# Mutating a minibinder against a Sel1 repeat protein

The surface this binder covers lies near the N-terminus of a Sel1 repeat family protein from Frankia canadensis. It is built from helices and their adjoining loops, and much of it is nonpolar: leucines, a methionine and an alanine lie between tryptophans, with aspartates around the margin. The binder is a helical miniprotein of 64 residues.

Target sequence: MGDTDAMANLGLLLSTQWDPPDLAGARHWYERAADDGGHTGAMTNLGNLLADRWDPPDLPGARHWYERAAAVGDTDAMANLGLLLSTQWDPPDLAGARHWYERAAAVGDTDATANLGDRPRTT

Starting binder sequence: DEERERYYELLLEFLRKFSEDPEFQRRAVFEEFPEETKGLSDEEFKEFVRKNLPKIMRKYVEKQ

Predicted complex (target, then binder):
């Protein structure tokens, strides 16, 4: 229980606070948190890492992890998946992007106060 | 390889202990940064930890 949270926290620390960043280590521990414990935040962060920080970007991998997080209701993952499909996918999948943006908006409309504790999202 | 895996395992162990045991947290930080943390209030200590966590963790692992 705390193990998967610790794994996700290690992934985040290695990618954002480690100097130099350890992106390979971050990927490893995010994957462990996601696979072993279904840690939704790790899935979304892993998507962000693979799309925006990996060299070269691993867009199929990022899509996979965003889809898993989105499937369990993570609205940040839905929005990021929309952005991936519309701006990074080749050729763009505009219909898919619209679908996920609409899902994020629909869930966000029903989620009145969830934003107080979850602020550090970037795409 | 085996050394890299052990390194990560020690970092993970640190994070577990650090979150679960406030006395361990204070000892680990004070042992490595006594002059910088001597006399800090609880809030000042938390801020020091937030800014320096990677250094604290590296020092811990190096001593294992």
């Amino acid at each position: 229980m705390g193990d998967t949270d610790a794994m996700a926290n290690l992934g985040l620390l290695l990618s954002t606070q480690w100097d130099p960043p350890d992106l390979a280590g971050a990927r490893h521990w995010y994957e462990r948190a996601a696979d072993d414990g279904g840690h939704t935040g790790a899935m979304t962060n892993l998507g962000n890492l693979l799309a925006d920080r990996w060299d070269p970007p691993d867009l199929p991998g990022a899509r996979h992890w965003y889809e898993r997080a989105a499937a369990v209701g993570d609205t940040d993952a839905m929005a990021n998946l929309g952005l991936l499909l519309s701006t990074q996918w080749d050729p763009p999948d505009l219909a898919g992007a619209r679908h996920w943006y609409e899902r994020a908006a629909a869930v966000g409309d029903t989620d009145a106060t969830a934003n107080l504790g979850d602020r550090p999202r970037t795409t | 390889d085996e050394e890299r895996e052990r390194y990560y395992e020690l970092l993970l162990e640190f994070l577990r202990k650090f979150s679960e045991d406030p006395e361990f947290q204070r000892r680990a930080v004070f042992e490595e940064f006594p002059e910088e943390t001597k006399g800090l209030s609880d809030e000042e200590f938390k801020e020091f930890v937030r800014k320096n966590l990677p250094k604290i963790m590296r020092k811990y692992v190096e001593k294992q």

In the starting complex, binder helix 1 lays Y8, L11, L12 and L15 across a patch formed by target A6, M7, L10, L14, W18 and W29. Binder Y8 also hydrogen bonds to target D22, and binder R16 forms a salt bridge with target D3. From helix 3, binder L53, P54, M57 and R58 cover target L13, Q17 and W18.

All structures and binding changes described here come from a computer model's assessment of predicted interfaces, and none has been measured. Each mutant is made from, and compared with, the best design so far, called the parent.

## R58->K

Binder R58, in helix 3, rests against target W18 and hydrogen bonds to the backbone of target D19. Lysine keeps the positive charge on a slimmer side chain.

The mutation is predicted to improve binding, and the mutant becomes the parent. K58 still lies against W18, although this model lacks the hydrogen bond. The contacts offer no clear explanation, but lysine may fit beside the indole ring more easily than a broad guanidinium group does.

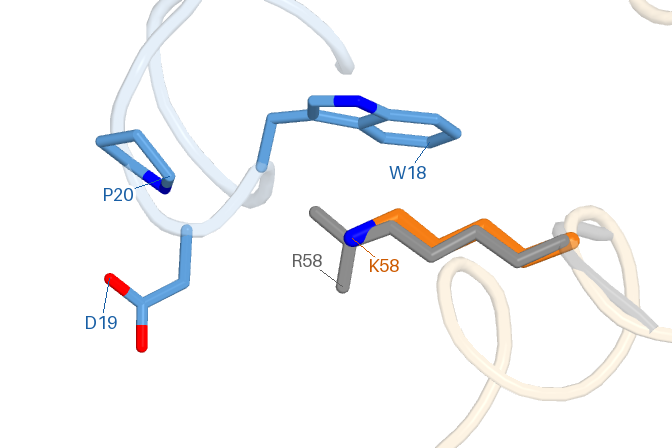
R58->K beside target W18, D19 and P20, with the old side chain in gray, the new one in orange and target residues in blue. Each close-up shows one of several predicted models, with close polar atoms joined by dashes; the discussion ignores those that don't recur across predictions.

## E20->Q

Binder E20, in helix 1, makes a hydrogen bond to the backbone of target M1. Glutamine has nearly the same shape without the charge.

The substitution is predicted to be harmless but no help, so the parent stays. Q20 only grazes M1, which suggests that the bond to the target's chain end contributes little.

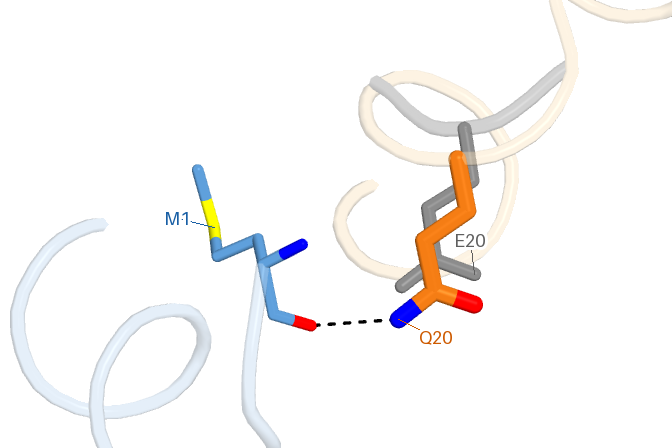
E20->Q near target M1.

## E20->R + K58->R

This mutant reverses the charge at binder position 20, next to target M1, and returns arginine to position 58, where lysine lies on target W18.

It scores below the parent and is set aside. Yet R20 gains a salt bridge with target D3, R58 regains its bond to the D19 backbone, and binder Y7 meets W18. Arginine has already fared worse than lysine at 58 and may account for the loss. Additional polar contacts do not guarantee a better design.

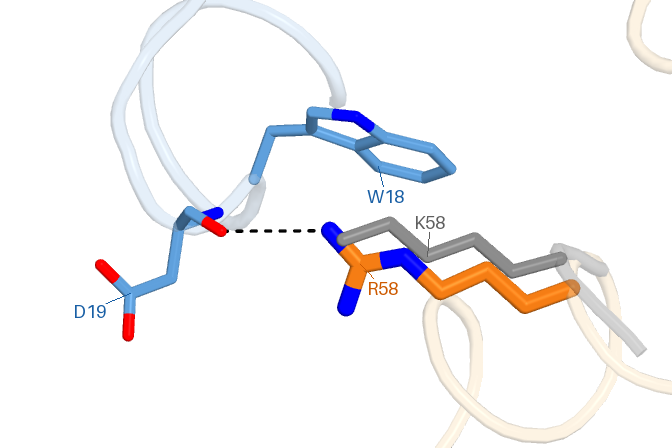
K58->R beside target W18 and D19.

## L11->M + R16->G

Both positions are in binder helix 1. L11 sits against target L10 and W18, while R16 pairs with target D3.

The mutant underperforms badly in silico, with no reliable placement on the target, and is dropped. Glycine cannot form the salt bridge and tends to destabilize helices, while methionine replaces a compact nonpolar side chain with a more flexible one. Either change could be responsible.

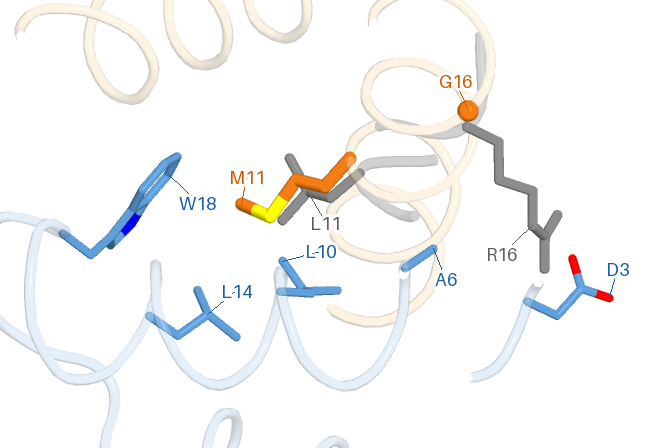
L11->M + R16->G with target D3, A6, L10, L14 and W18.

## L15->Y + P34->G

Binder L15 contacts target L10 and L13 from helix 1. Binder P34, in helix 2, makes no lasting contact with the target.

The pair outperforms the parent in silico, and both mutations are carried forward. Y15 lies against target A6 and N9. Binder Y8 also changes partners, leaving target L14 to touch H28 and hydrogen bond to the backbone of G25. A flat ring with a polar tip plausibly suits the small alanine and polar asparagine, although this mutant alone cannot separate that effect from any influence of G34 on the fold.

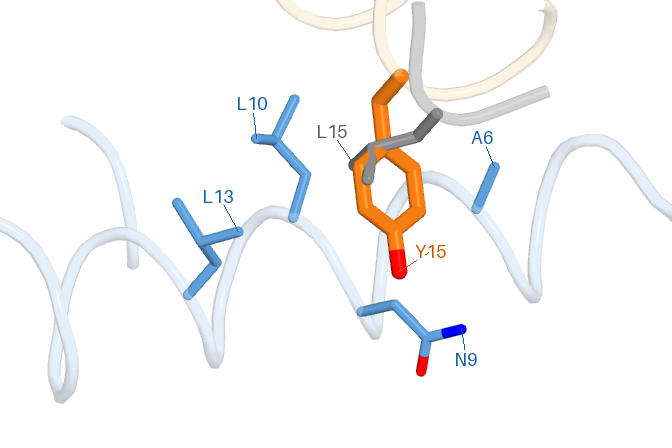
L15->Y among target A6, N9, L10 and L13.

## E5->A + E9->I

Two glutamates of binder helix 1 become nonpolar. E5 brushes target H28 and R32, and E9 forms a salt bridge with R32.

These mutations are predicted to be very harmful and are not kept. The model finds no convincing bound arrangement. Removing both acids near a target arginine may cost favorable electrostatics, and the β-branched isoleucine may suit the helix less well, but the individual effects are unresolved.

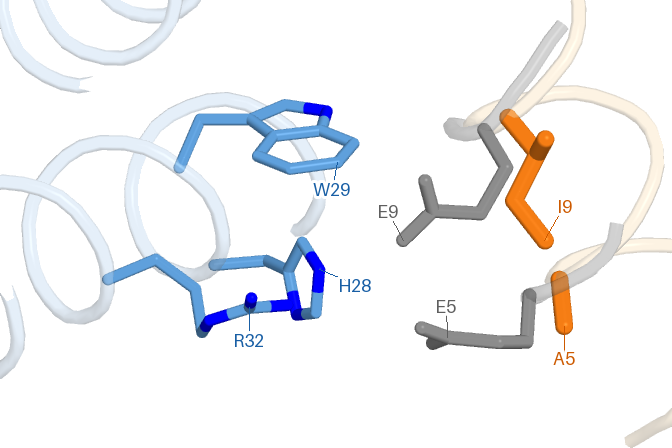
E5->A + E9->I near target H28, W29 and R32.

## Y15->F + E20->L

Binder Y15, lying on target A6 and N9, loses its hydroxyl group. Binder E20, now only just in reach of target M1, becomes leucine.

The mutant scores below the parent, which is retained. F15 touches the same target residues as tyrosine, and L20 has no persistent partner. The contacts therefore say little about the cause: the hydroxyl may be useful near N9, or an exposed leucine may be unfavorable.

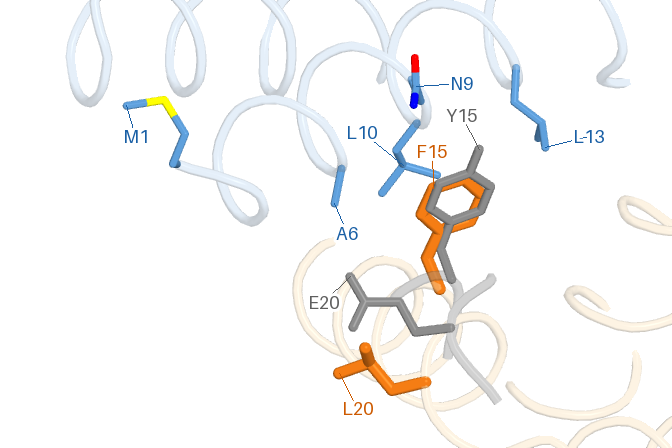
Y15->F + E20->L with target M1, A6, N9, L10 and L13.

## E20->S

Here the slight contact between binder E20 and target M1 is tested alone, with a small polar replacement.

Predicted binding is essentially unchanged, and the parent keeps E20. Serine makes no regular contact with the target. Together with the glutamine result, this suggests that position 20 needs neither its charge nor its length.

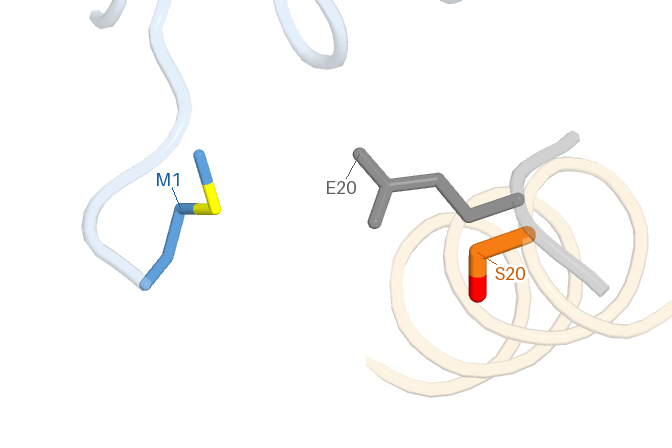
E20->S near target M1.

## K58->W

Binder K58 lies along target W18. Tryptophan puts a second large aromatic ring in that neighborhood.

The mutation is predicted to impair binding severely and is discarded. W58 hardly reaches W18, so the rings do not stack. A flexible chain can probably settle against the target's indole in a way that a rigid, bulky ring cannot, and the lost positive charge may matter too.

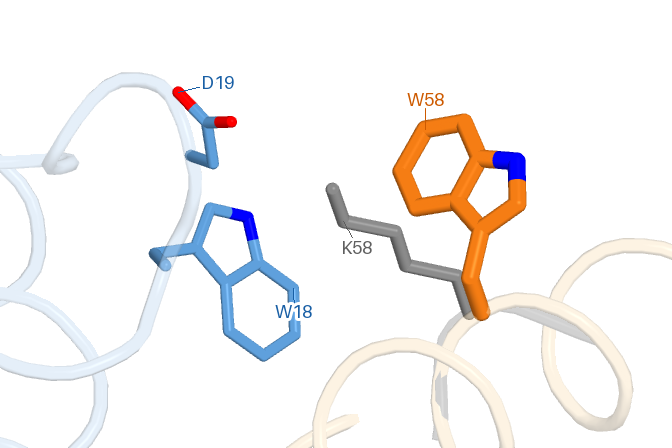
K58->W beside target W18 and D19.

## L12->K + K58->V

Binder L12 sits among target A6, M7, L10 and W29. It becomes lysine, while binder K58, on target W18, is shortened to valine.

The combination scores far below the parent, yields no dependable complex, and goes no further. Burying a charge among nonpolar groups is usually costly, making K12 a likely cause. Valine may also be too short to reach W18, so the blame cannot be assigned to one position.

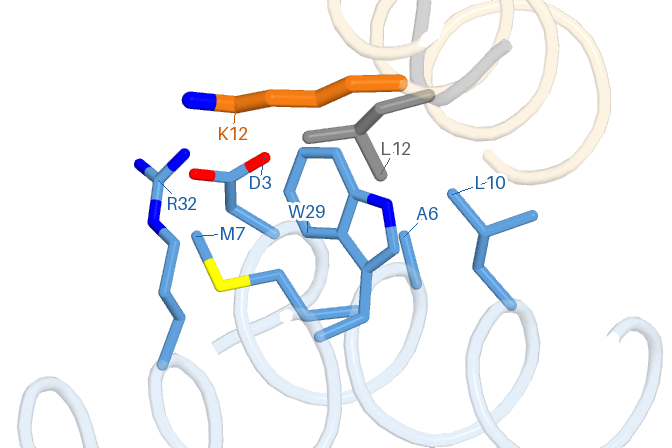
L12->K with target D3, A6, M7, L10, W29 and R32.

## Y15->R

Arginine replaces the ring of binder Y15, which covers target A6 and N9.

This single mutation is predicted to be strongly harmful, and Y15 stays. The model can no longer position the binder with confidence. Arginine is long and can hydrogen bond, but it probably covers the alanine poorly and brings a charge close to target L10 and L13.

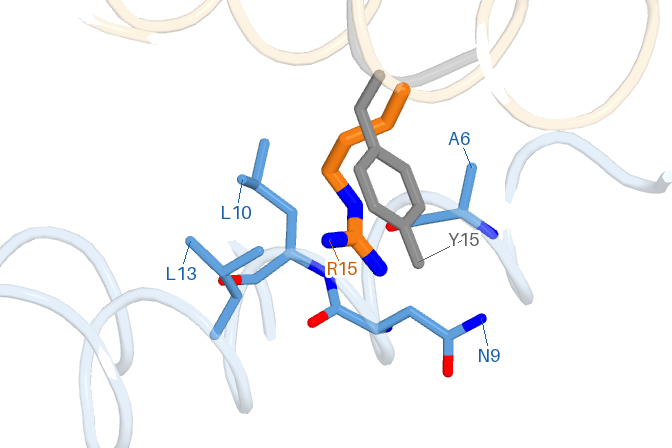
Y15->R laid onto the parent's pose, with target A6, N9, L10 and L13.

## L12->F + T37->V

Binder L12, in contact with target A6, M7, L10 and W29, is enlarged to phenylalanine. Binder T37, a helix 2 residue with no consistent target contact, becomes valine.

The mutant scores above the parent and replaces it, bringing both mutations along. F12 keeps leucine's partners and extends to target D3, whereas V37 stays off the interface. Fuller coverage of the nonpolar patch is the likely explanation, though an indirect contribution from valine remains possible.

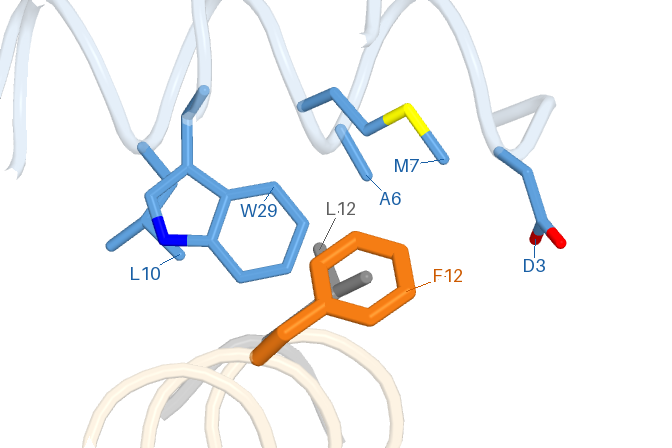
L12->F with target D3, A6, M7, L10 and W29.

## F12->L + Y15->F

Binder F12, which spans the patch from target D3 to W29, reverts to leucine. Binder Y15, on target A6 and N9, again becomes phenylalanine.

In silico, this mutant underperforms, so neither change is adopted. L12 no longer reaches D3, while F15 keeps A6 and N9 and adds target L10. The result is consistent with a preference for F12, for Y15, or for both.

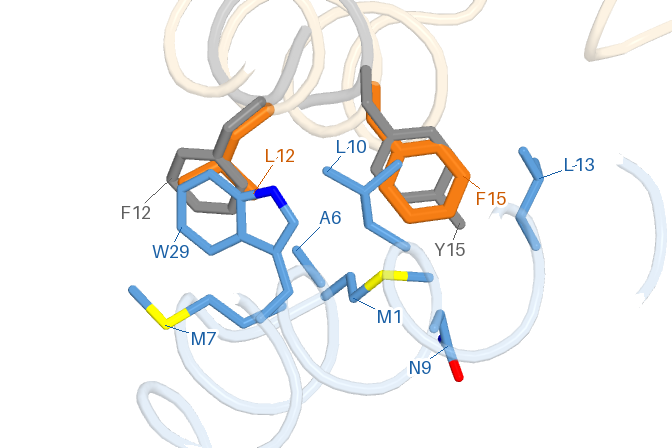
F12->L + Y15->F with target A6, M7, N9, L10, L13 and W29.

## E9->Q + R50->K

In the current parent, binder E9 only skims target W29, and binder R50, in helix 3, just reaches target Q17.

The model rates the mutant about level with the parent, which stands. Both new side chains keep those faint contacts. Elsewhere, binder R16 no longer packs against target D3, and binder E20 comes near that like-charged residue. The acid at position 9 appears dispensable in this background, at least when a similar polar residue replaces it.

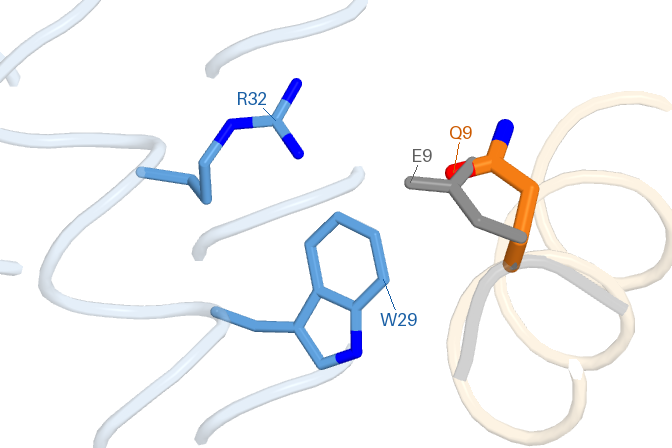
E9->Q near target W29 and R32.

## E9->D + Y15->K

Binder E9, at the fringe of target W29, is shortened to aspartate, and lysine replaces binder Y15 over target A6 and N9.

Predicted binding falls sharply, no trustworthy pose emerges, and the mutant is rejected. K15 is the stronger suspect, since arginine alone at this position had a similar effect. Aspartate is a poor helix former, however, and could add to the loss.

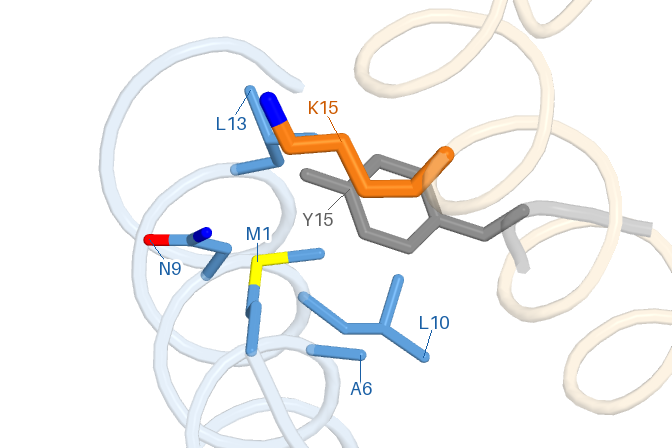
Y15->K with target M1, A6, N9, L10 and L13.

## Y15->L

Binder Y15 gives up its place on target A6 and N9 to the original leucine, while G34 remains.

The reversion scores far below the parent and is not kept. L15 touches target N9, L10 and L13 but leaves A6. Binder Y8 returns to target L14, losing H28 and its bond to the G25 backbone, and binder F12 loses target L10 as binder L11 gains it. This single change shows that tyrosine itself matters to the prediction, perhaps by setting how the whole helix lies on the target.

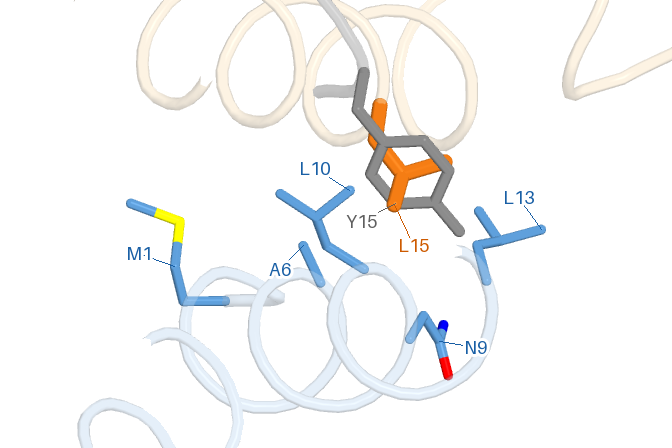
Y15->L with target M1, A6, N9, L10 and L13.

## R16->K + Q25->K

Binder R16 lies against target D3 and forms a salt bridge with it. Binder Q25, in helix 2, has no stable target partner.

The pair is predicted to be harmless, with no gain to displace the parent. K16 preserves both the packing and the salt bridge, and K25 remains out of contact. Either long, positively charged side chain seems able to serve D3.

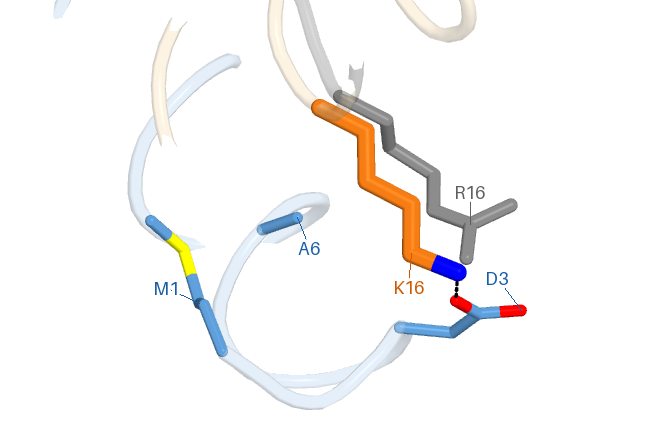
R16->K with target M1, D3 and A6.

## F12->A

Alanine removes the ring with which binder F12 contacts target D3, A6, M7, L10 and W29.

The truncation is predicted to impair binding greatly, and the parent is kept. A12 touches only W29, and binder R16 loses its packing and salt bridge with D3. The large side chain apparently both covers the nonpolar patch and helps hold its neighbor in position.

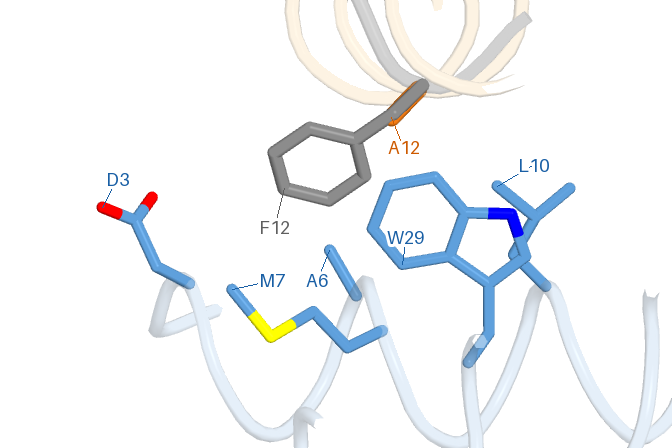
F12->A with target D3, A6, M7, L10 and W29.

## The resulting design

The best design carries L12->F + L15->Y + P34->G + T37->V + R58->K. It scores far above the starting binder, and its interface is predicted with confidence. In this model, binder K58 both lies on target W18 and hydrogen bonds to the D19 backbone.

Final binder sequence: DEERERYYELLFEFYRKFSEDPEFQRRAVFEEFGEEVKGLSDEEFKEFVRKNLPKIMKKYVEKQ

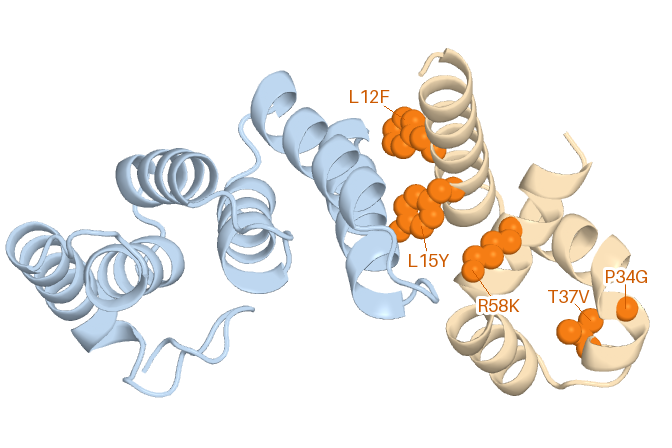
The final complex, with the target in pale blue, the binder in pale orange and side chains that differ from the start as orange spheres.

## What the target asks of a binder

The predictions favor a large nonpolar side chain at binder position 12, covering target A6, M7, L10 and W29, with phenylalanine in the best design. At position 15 they favor tyrosine over target A6 and N9. Position 16 suits arginine or lysine paired with target D3, and position 58 does best with lysine along target W18.

Binder Y8 completes the helix 1 contacts by bonding to target D22 and G25 and resting on H28 and W29. Binder L11, L53, P54 and M57 cover target L13, Q17 and W18. None of these binder residues was varied alone, so their importance is inferred from the structure. Position 20 accepts glutamine or serine, and positions 9, 25 and 50 tolerate the polar replacements Q9, K25 and K50.

The predictions argue against alanine at 12, leucine or a positive charge at 15, and tryptophan at 58. Paired mutations also advise caution with a charge at 12, glycine at 16, and nonpolar residues at both 5 and 9. Overall, the model favors well-fitted aromatic rings on the target's nonpolar patch, with flexible, positively charged side chains at its edges.